# Nanobody recognition of a Rap1a immunity protein domain

The target was a Rap1a immunity protein domain-containing protein from Sphingomonadaceae.

Target sequence (possibly a single domain): MKVRYIVTIAVFCSASAASASMNAQLFYAKAVALEKKGMGAMLSKDLKPVMNEMKASGAAVKAENEAAKKLGSPLYCPPAKSGSMNSKQLLALFGAIPESRRKTINVQTAWKEILVKKFPC

Starting nanobody, numbered sequentially along the chain: EVQLAESGGGLVEPGGSLRLSCAASGRDISGANLGWGRQAPGKQRELVATIDPYGDTAYVDSVKGRFTISRDNAKNTVYLQMNSLKPEDTAVYYCNATYFDDDFVLTESWGQGTQVTVSS

A model of the two together, with the target as the first chain:
Amino acid sequence: MKVRYIVTIAVFCSASAASASMNAQLFYAKAVALEKKGMGAMLSKDLKPVMNEMKASGAAVKAENEAAKKLGSPLYCPPAKSGSMNSKQLLALFGAIPESRRKTINVQTAWKEILVKKFPC
Amino acid sequence: EVQLAESGGGLVEPGGSLRLSCAASGRDISGANLGWGRQAPGKQRELVATIDPYGDTAYVDSVKGRFTISRDNAKNTVYLQMNSLKPEDTAVYYCNATYFDDDFVLTESWGQGTQVTVSS
Repeated sequence: MKVRYIVTIAVFCSASAASASMNAQLFYAKAVALEKKGMGAMLSKDLKPVMNEMKASGAAVKAENEAAKKLGSPLYCPPAKSGSMNSKQLLALFGAIPESRRKTINVQTAWKEILVKKFPC
Repeated sequence: EVQLAESGGGLVEPGGSLRLSCAASGRDISGANLGWGRQAPGKQRELVATIDPYGDTAYVDSVKGRFTISRDNAKNTVYLQMNSLKPEDTAVYYCNATYFDDDFVLTESWGQGTQVTVSS
């Protein structure tokens, strides 16, 4: 009898999907600095980490709201089609969170609070 | 969500010009930040030009004054006019679109790339 083992795909292959969310104040400071650099932002080592954090936090918050919607209690209720959002608008939303609060929460929590406030049900 | 298809690459002599096009499908890109990146052999991909929904542009120093990014929202297309081409511009050029989707998730899409070769 030939023994075959099936190697389960290692959890660490998806480690990027499970990475911890960045501190919201650290994220905000890096994003503000990138916005001020204009052309220099394309050369900044902070560009990829900041974009990756916003992608990951956005996806996580979406997943939370989808789960809440399945239970009949969505956390926020955005319009059927979103308008455009530029970096200036994004930074204004994070900036509206008091600095003391940004220091104590991560980007995922900050983004959730932003969307709950912006799109109440 | 958005699909990006680049065209217009090729072989050109130093000092020559090329115009790259990137046709988008599956989504209206009028609200997106658009850009062009490039990847030379043995190097990391780098963004070289960007244009936001309001038409504001940014360029890396190595291409400023020689490259011009533009967008035609009616055709769902972004362009890169490349003038005064140099051997160091030799790379695969990729179109980029960055936007918030309908669920407010930041989304980034890259095209398949088009080869630009500058050689005498």

All structures and effects on binding described here were computed predictions, not measurements.

## 1. Positions 59 and 103

Mutating the nanobody from Y to P at position 59 (CDR2) and D to S at position 103 (CDR3) was expected to hurt binding. Proline lost tyrosine's faint contact with target M42. Serine still lay against target K62 but could not form aspartate's salt bridge. Either change could have been responsible, and the starting sequence remained the working design.

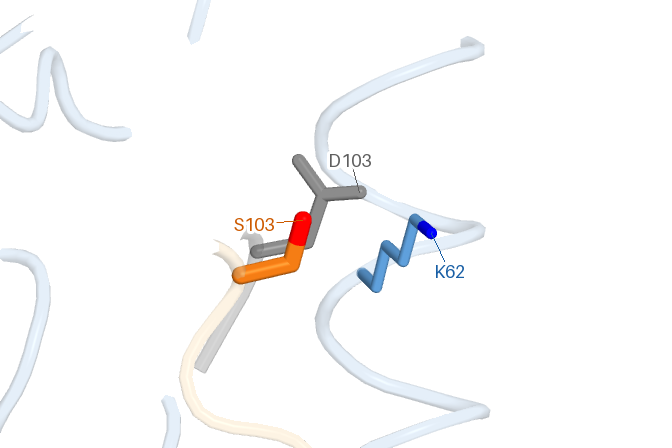
D to S at position 103 near K62, with the old side chain gray, the new one orange and target residues blue. Here and below, any dashes link polar atoms that lie close in one sampled model; some don't hold up in repeat predictions, and the text doesn't count them.

## 2. Positions 57, 104 and 105

T to K at position 57 (CDR2), with F to Y at 104 and V to A at 105 (both CDR3), was expected to help. Y104 kept phenylalanine's contacts with target P78, S82, M85, L115 and F119, adding hydrogen bonds to the G83 backbone and, through its own backbone, to W111. The smaller A105 lay against target G58 and K62, while K57 grazed M39. Nanobody D101 and D103 gained salt bridges to target K62 and K69, respectively. No mutation could be credited alone, and all three entered the working design.

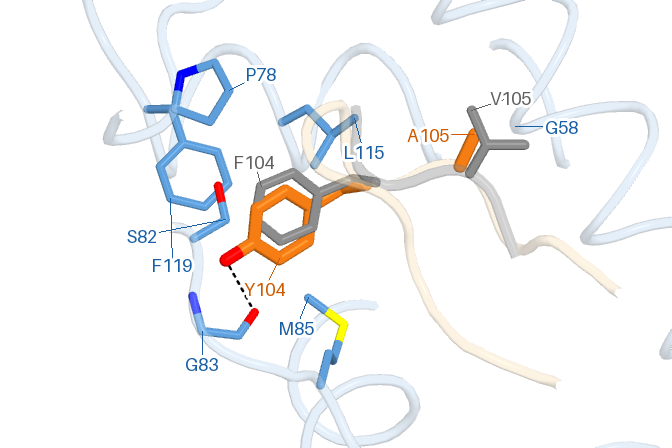
F to Y at 104 and V to A at 105, with target G58, G83, M85 and F119.

## 3. Positions 100 and 105

In CDR3, F to L at position 100 and A to Q at 105 were expected to hurt badly. The nanobody could no longer be placed reliably. F100 had nestled against target M85, L90 and W111, and A105 against helical G58. Leucine may have underfilled the first site, or glutamine crowded the second.

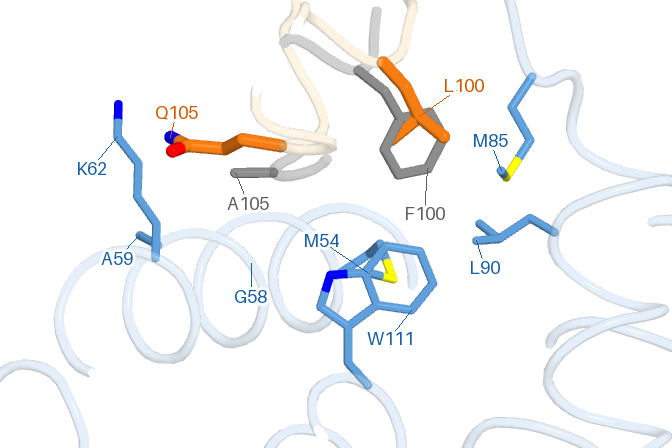
F to L at 100 and A to Q at 105, with target G58, M85, L90 and W111.

## 4. Positions 52, 104 and 105

The next variant combined D to N at position 52 (CDR2), Y to F at 104 and A to V at 105, and was expected to hurt. N52 lost touch with target M39, F104 lacked both of tyrosine's hydrogen bonds, and the recently gained salt bridges disappeared. This suggested that the earlier CDR3 pair had been useful, although N52 complicated the comparison.

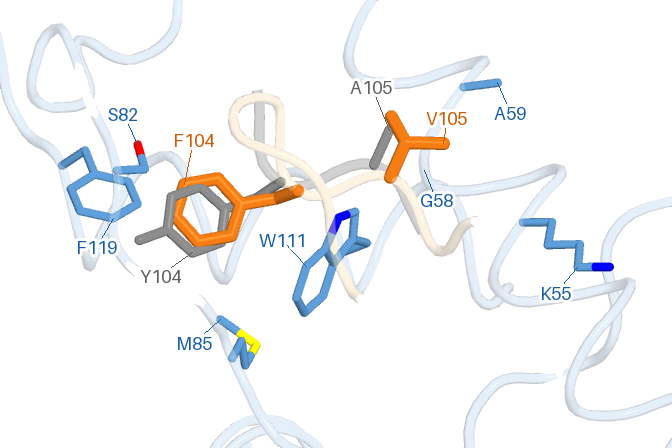
Y to F at 104 and A to V at 105, with target G58, A59, M85 and W111.

## 5. Positions 98, 101 and 105

Three CDR3 mutations, T to V at position 98, D to N at 101 and A to P at 105, were expected to hurt. The nanobody shifted, with V98 resting on target M51 and P105 reaching M54, L90 and W111. Neither N101 nor D103 formed a salt bridge to target K62, a loss the new hydrophobic contacts may not have repaid.

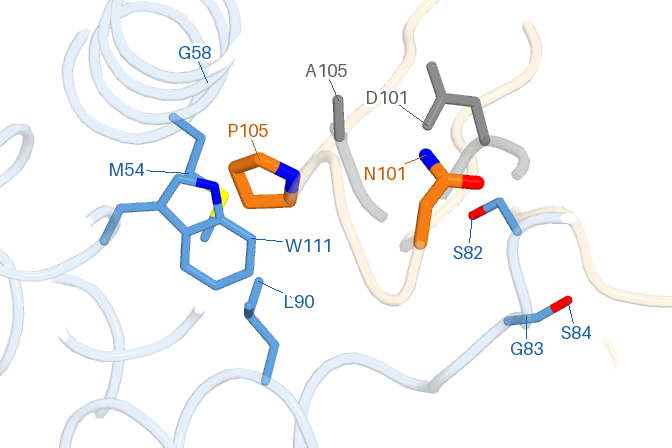
A to P at 105 and D to N at 101, with the old binder overlaid on the new pose near target M54, G83 and W111.

## 6. Positions 56, 103 and 105

Changing D to I at position 56 (CDR2), D to N at 103 and A to Y at 105 was expected to hurt severely. No dependable binding arrangement emerged. D56 had only brushed target M39, whereas D103 had paired with K62 and K69. A large ring where alanine had faced the target helix was one plausible obstacle.

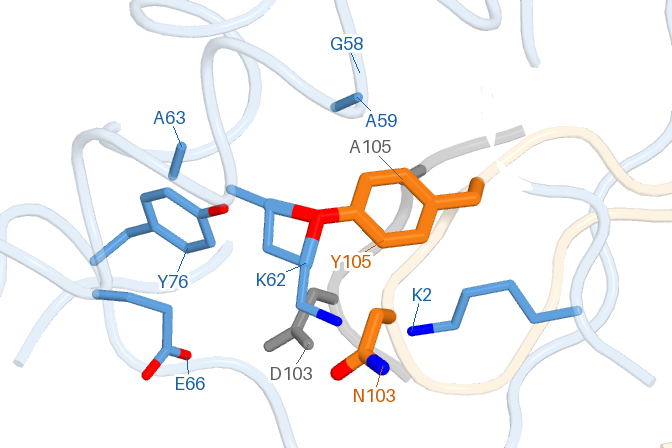
A to Y at 105 and D to N at 103, with target G58, K62, E66 and Y76.

## 7. Positions 101 and 108

D to W at position 101 and E to Y at 108, both in CDR3, were expected to hurt greatly. The complex became uncertain. Bulky, neutral rings replaced two acids that had paired with target K62 and K55, so lost attraction, crowding or both may have contributed.

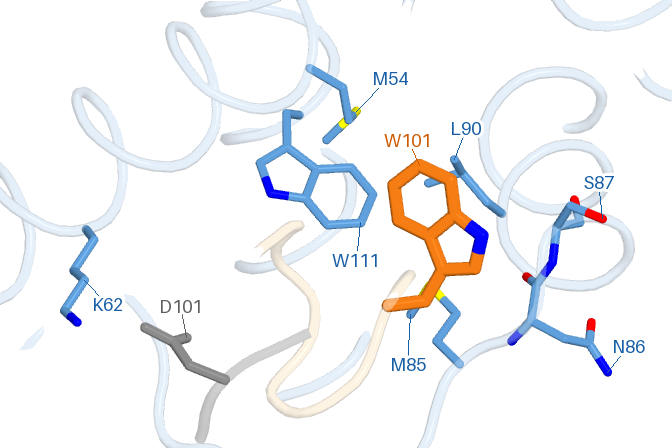
D to W at 101, overlaid on the earlier pose near target K62, M85 and W111.

## 8. Positions 31 and 103

With G to T at position 31 (CDR1) and D to N at 103, binding was expected to stay much the same. T31 settled against target S84. N103 lost both salt bridges but kept its backbone hydrogen bond to target Y76 and removed a like-charge encounter with E66, perhaps offsetting the loss. The working design was retained.

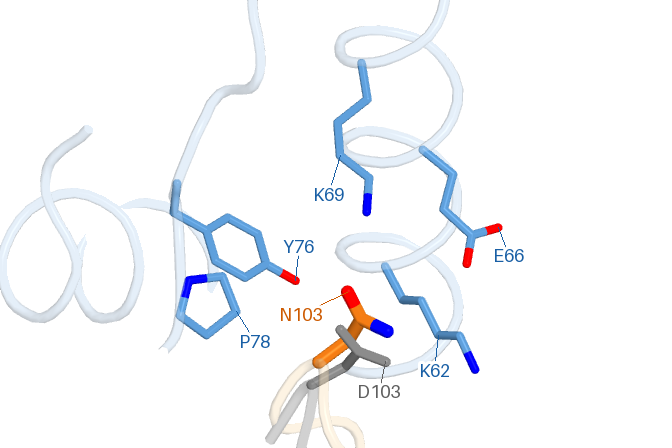
D to N at 103, with target K62, E66, K69 and Y76.

## 9. Positions 31, 54 and 104

G to D at position 31, Y to L at 54 (CDR2) and Y to M at 104 were expected to make little difference. D31 hardly engaged the target, and L54 lost a marginal contact with N86. M104 preserved the packing on target M85, L115 and F119 and the backbone bond to W111, suggesting that a flexible hydrophobic chain could stand in for the ring. These mutations were not kept.

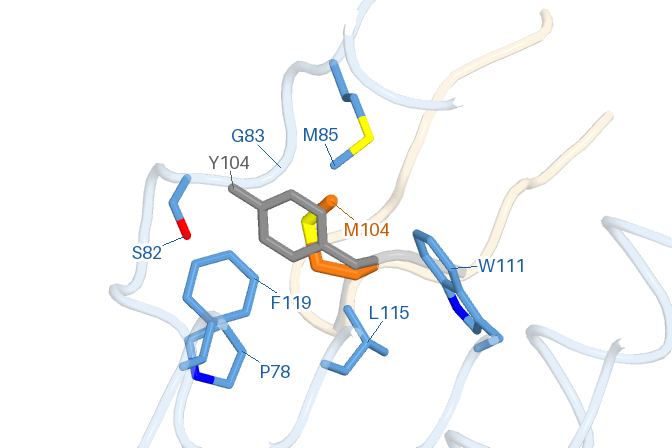
Y to M at 104, with target M85, W111, L115 and F119.

## 10. Positions 100, 101 and 106

A variant carrying F to Y at position 100, D to N at 101 and L to F at 106 (CDR3) was expected to hurt considerably. It had no well-defined placement. The mutations added a hydroxyl at a hydrophobic site, removed a partner for target K62 and enlarged the leucine that had fitted against M51, M54 and K55. Their effects could not be separated.

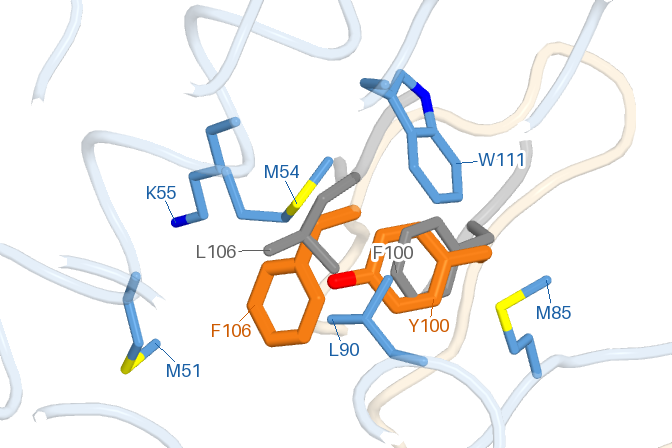
F to Y at 100 and L to F at 106, with target M51, M54, M85 and L90.

## 11. Positions 100 and 106

F to W at position 100, together with L to Y at 106, was expected to hurt. Yet W100 added packing on target M54 and hydrogen bonds to S82 and M85, while Y106 kept leucine's neighbors. The contacts did not explain the decline.

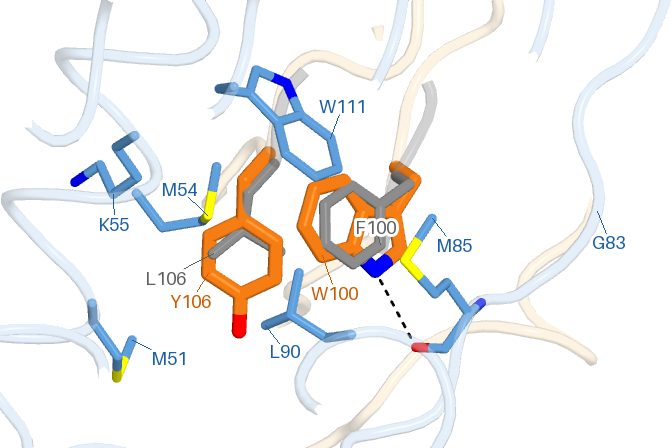
F to W at 100 and L to Y at 106, with target M51, M54, M85 and W111.

## 12. Positions 52 and 98

Pairing D to N at position 52 with T to V at 98 was expected to help. Valine, with a methyl in place of threonine's hydroxyl, made fuller contact with target M51, plausibly a better hydrophobic match. N52 loosened its contact with target M39 as nanobody D56 moved against it. Each mutation had appeared in a poorer variant, but together they joined the working design.

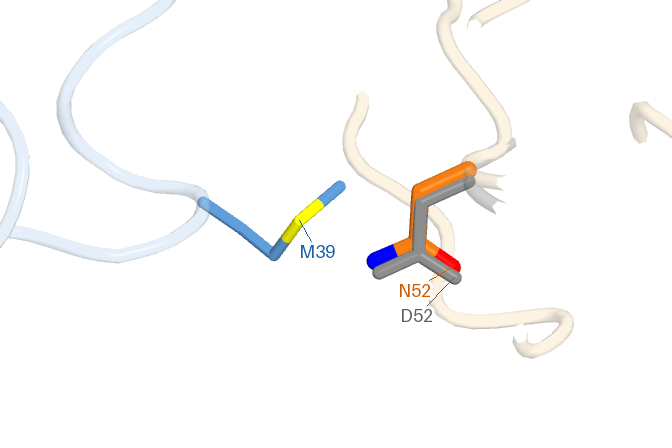
D to N at 52, beside target M39.

## 13. Positions 27, 105 and 106

R to E at position 27 (CDR1), A to L at 105 and L to I at 106 were expected to hurt heavily. No convincing complex formed. R27 had made no steady target contact, so suspicion fell on the added bulk near target G58 or the altered branching near M51 and M54.

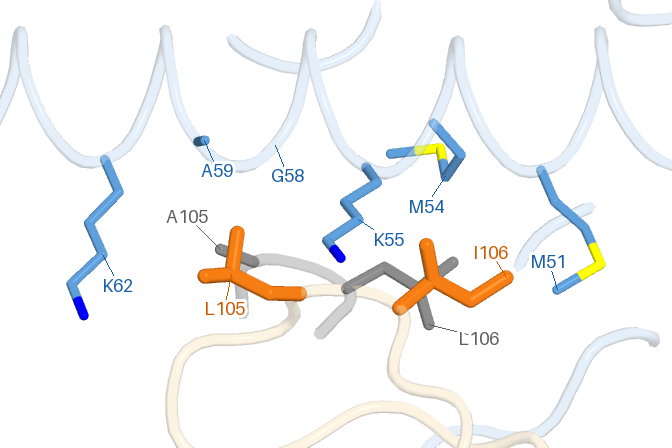
L to I at 106 and A to L at 105, with target M51, M54, K55 and G58.

## 14. Positions 101 and 106

Mutating D to E at position 101 and L to V at 106 was expected to hurt markedly. The nanobody's position was again unresolved. Glutamate preserved the charge, whereas the shorter valine may have failed to reach across target M51, M54 and K55.

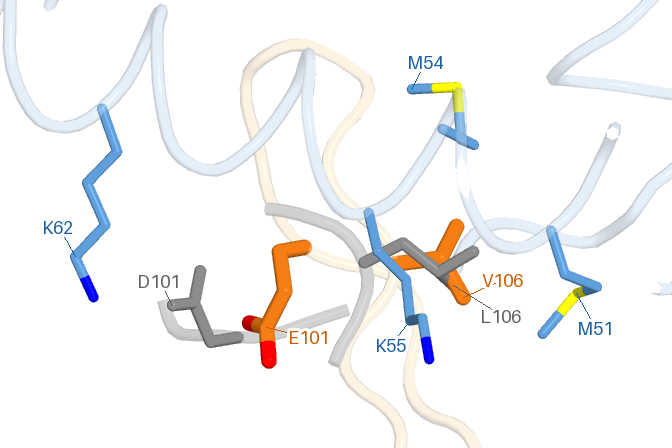
L to V at 106 and D to E at 101, overlaid on the earlier pose near target M51, M54, K55 and K62.

## 15. Positions 105 and 108

A to Y at position 105, with E to Q at 108, was expected to hurt substantially. The prediction settled on no trustworthy arrangement. Tyrosine again added bulk beside target G58, and glutamine removed the charge that had paired with K55. Either could have disrupted recognition.

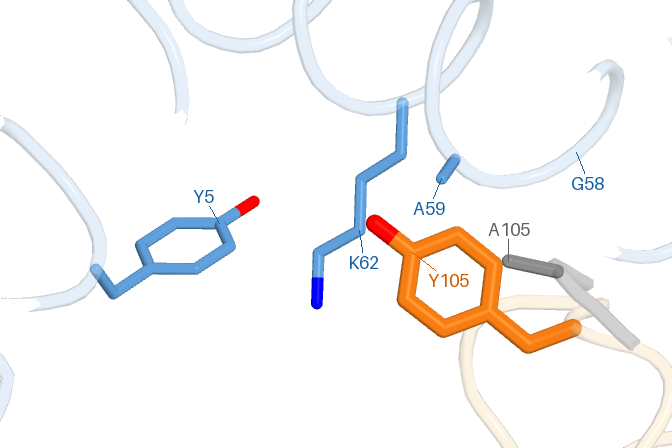
A to Y at 105, with target G58, A59 and K62.

## 16. Positions 101 and 103

D to E at both positions 101 and 103 was expected to help. The nanobody shifted, and E101 traded its salt bridge for light contacts around target S82–M85. E103 kept its bridge to target K62, packed against Y76 and P78, and hydrogen-bonded to Y76 and W111. Nanobody F100 gained a backbone bond to target M85, while Y104 left P78 and S82. The longer acids apparently suited a rearranged CDR3, and both were kept.

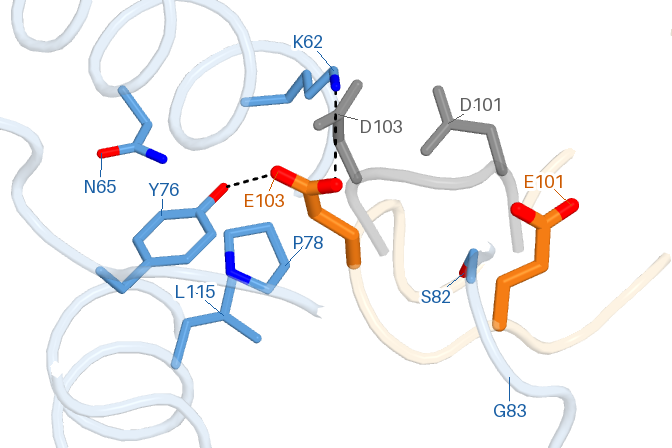
D to E at 103 and 101, with target K62, Y76, P78 and G83.

## What the predictions favored

The best design carried N52, K57, V98, E101, E103, Y104 and A105, and was expected to bind far better than the starting nanobody.

Final sequence: EVQLAESGGGLVEPGGSLRLSCAASGRDISGANLGWGRQAPGKQRELVATINPYGDKAYVDSVKGRFTISRDNAKNTVYLQMNSLKPEDTAVYYCNAVYFEDEYALTESWGQGTQVTVSS

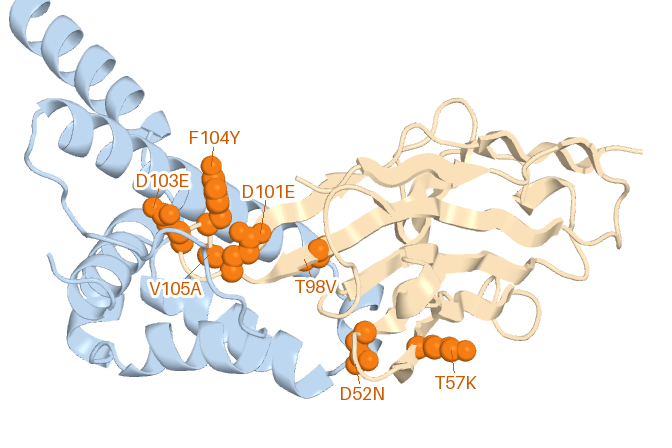
The final complex, with the target pale blue, the nanobody pale orange and mutated side chains as orange spheres.

CDR3 carried most of the confidently modelled interface. The predictions favored moderately sized hydrophobic residues against the target's methionines: V98 on M51, L106 on M51 and M54, and F100 on M85 and L90. Small A105 ended against target M54 and W111, and Y104 against A59 and K62, although methionine had been tolerated at 104 in the earlier pose. CDR2 positions 50, 52, 56 and 58 covered target M39 and M42 with small or polar side chains.

Acids matched the target's lysines: E103 with K62, E108 with K55, and D102 with K118, where D102 also hydrogen-bonded to the S82–G83 loop. The charge at 103 had seemed dispensable in one earlier variant.

The predictions disfavored large residues at 105, replacing F100 or L106, and neutralizing position 101 or 108. Each warning came from combined mutations, so none established the effect of a single change.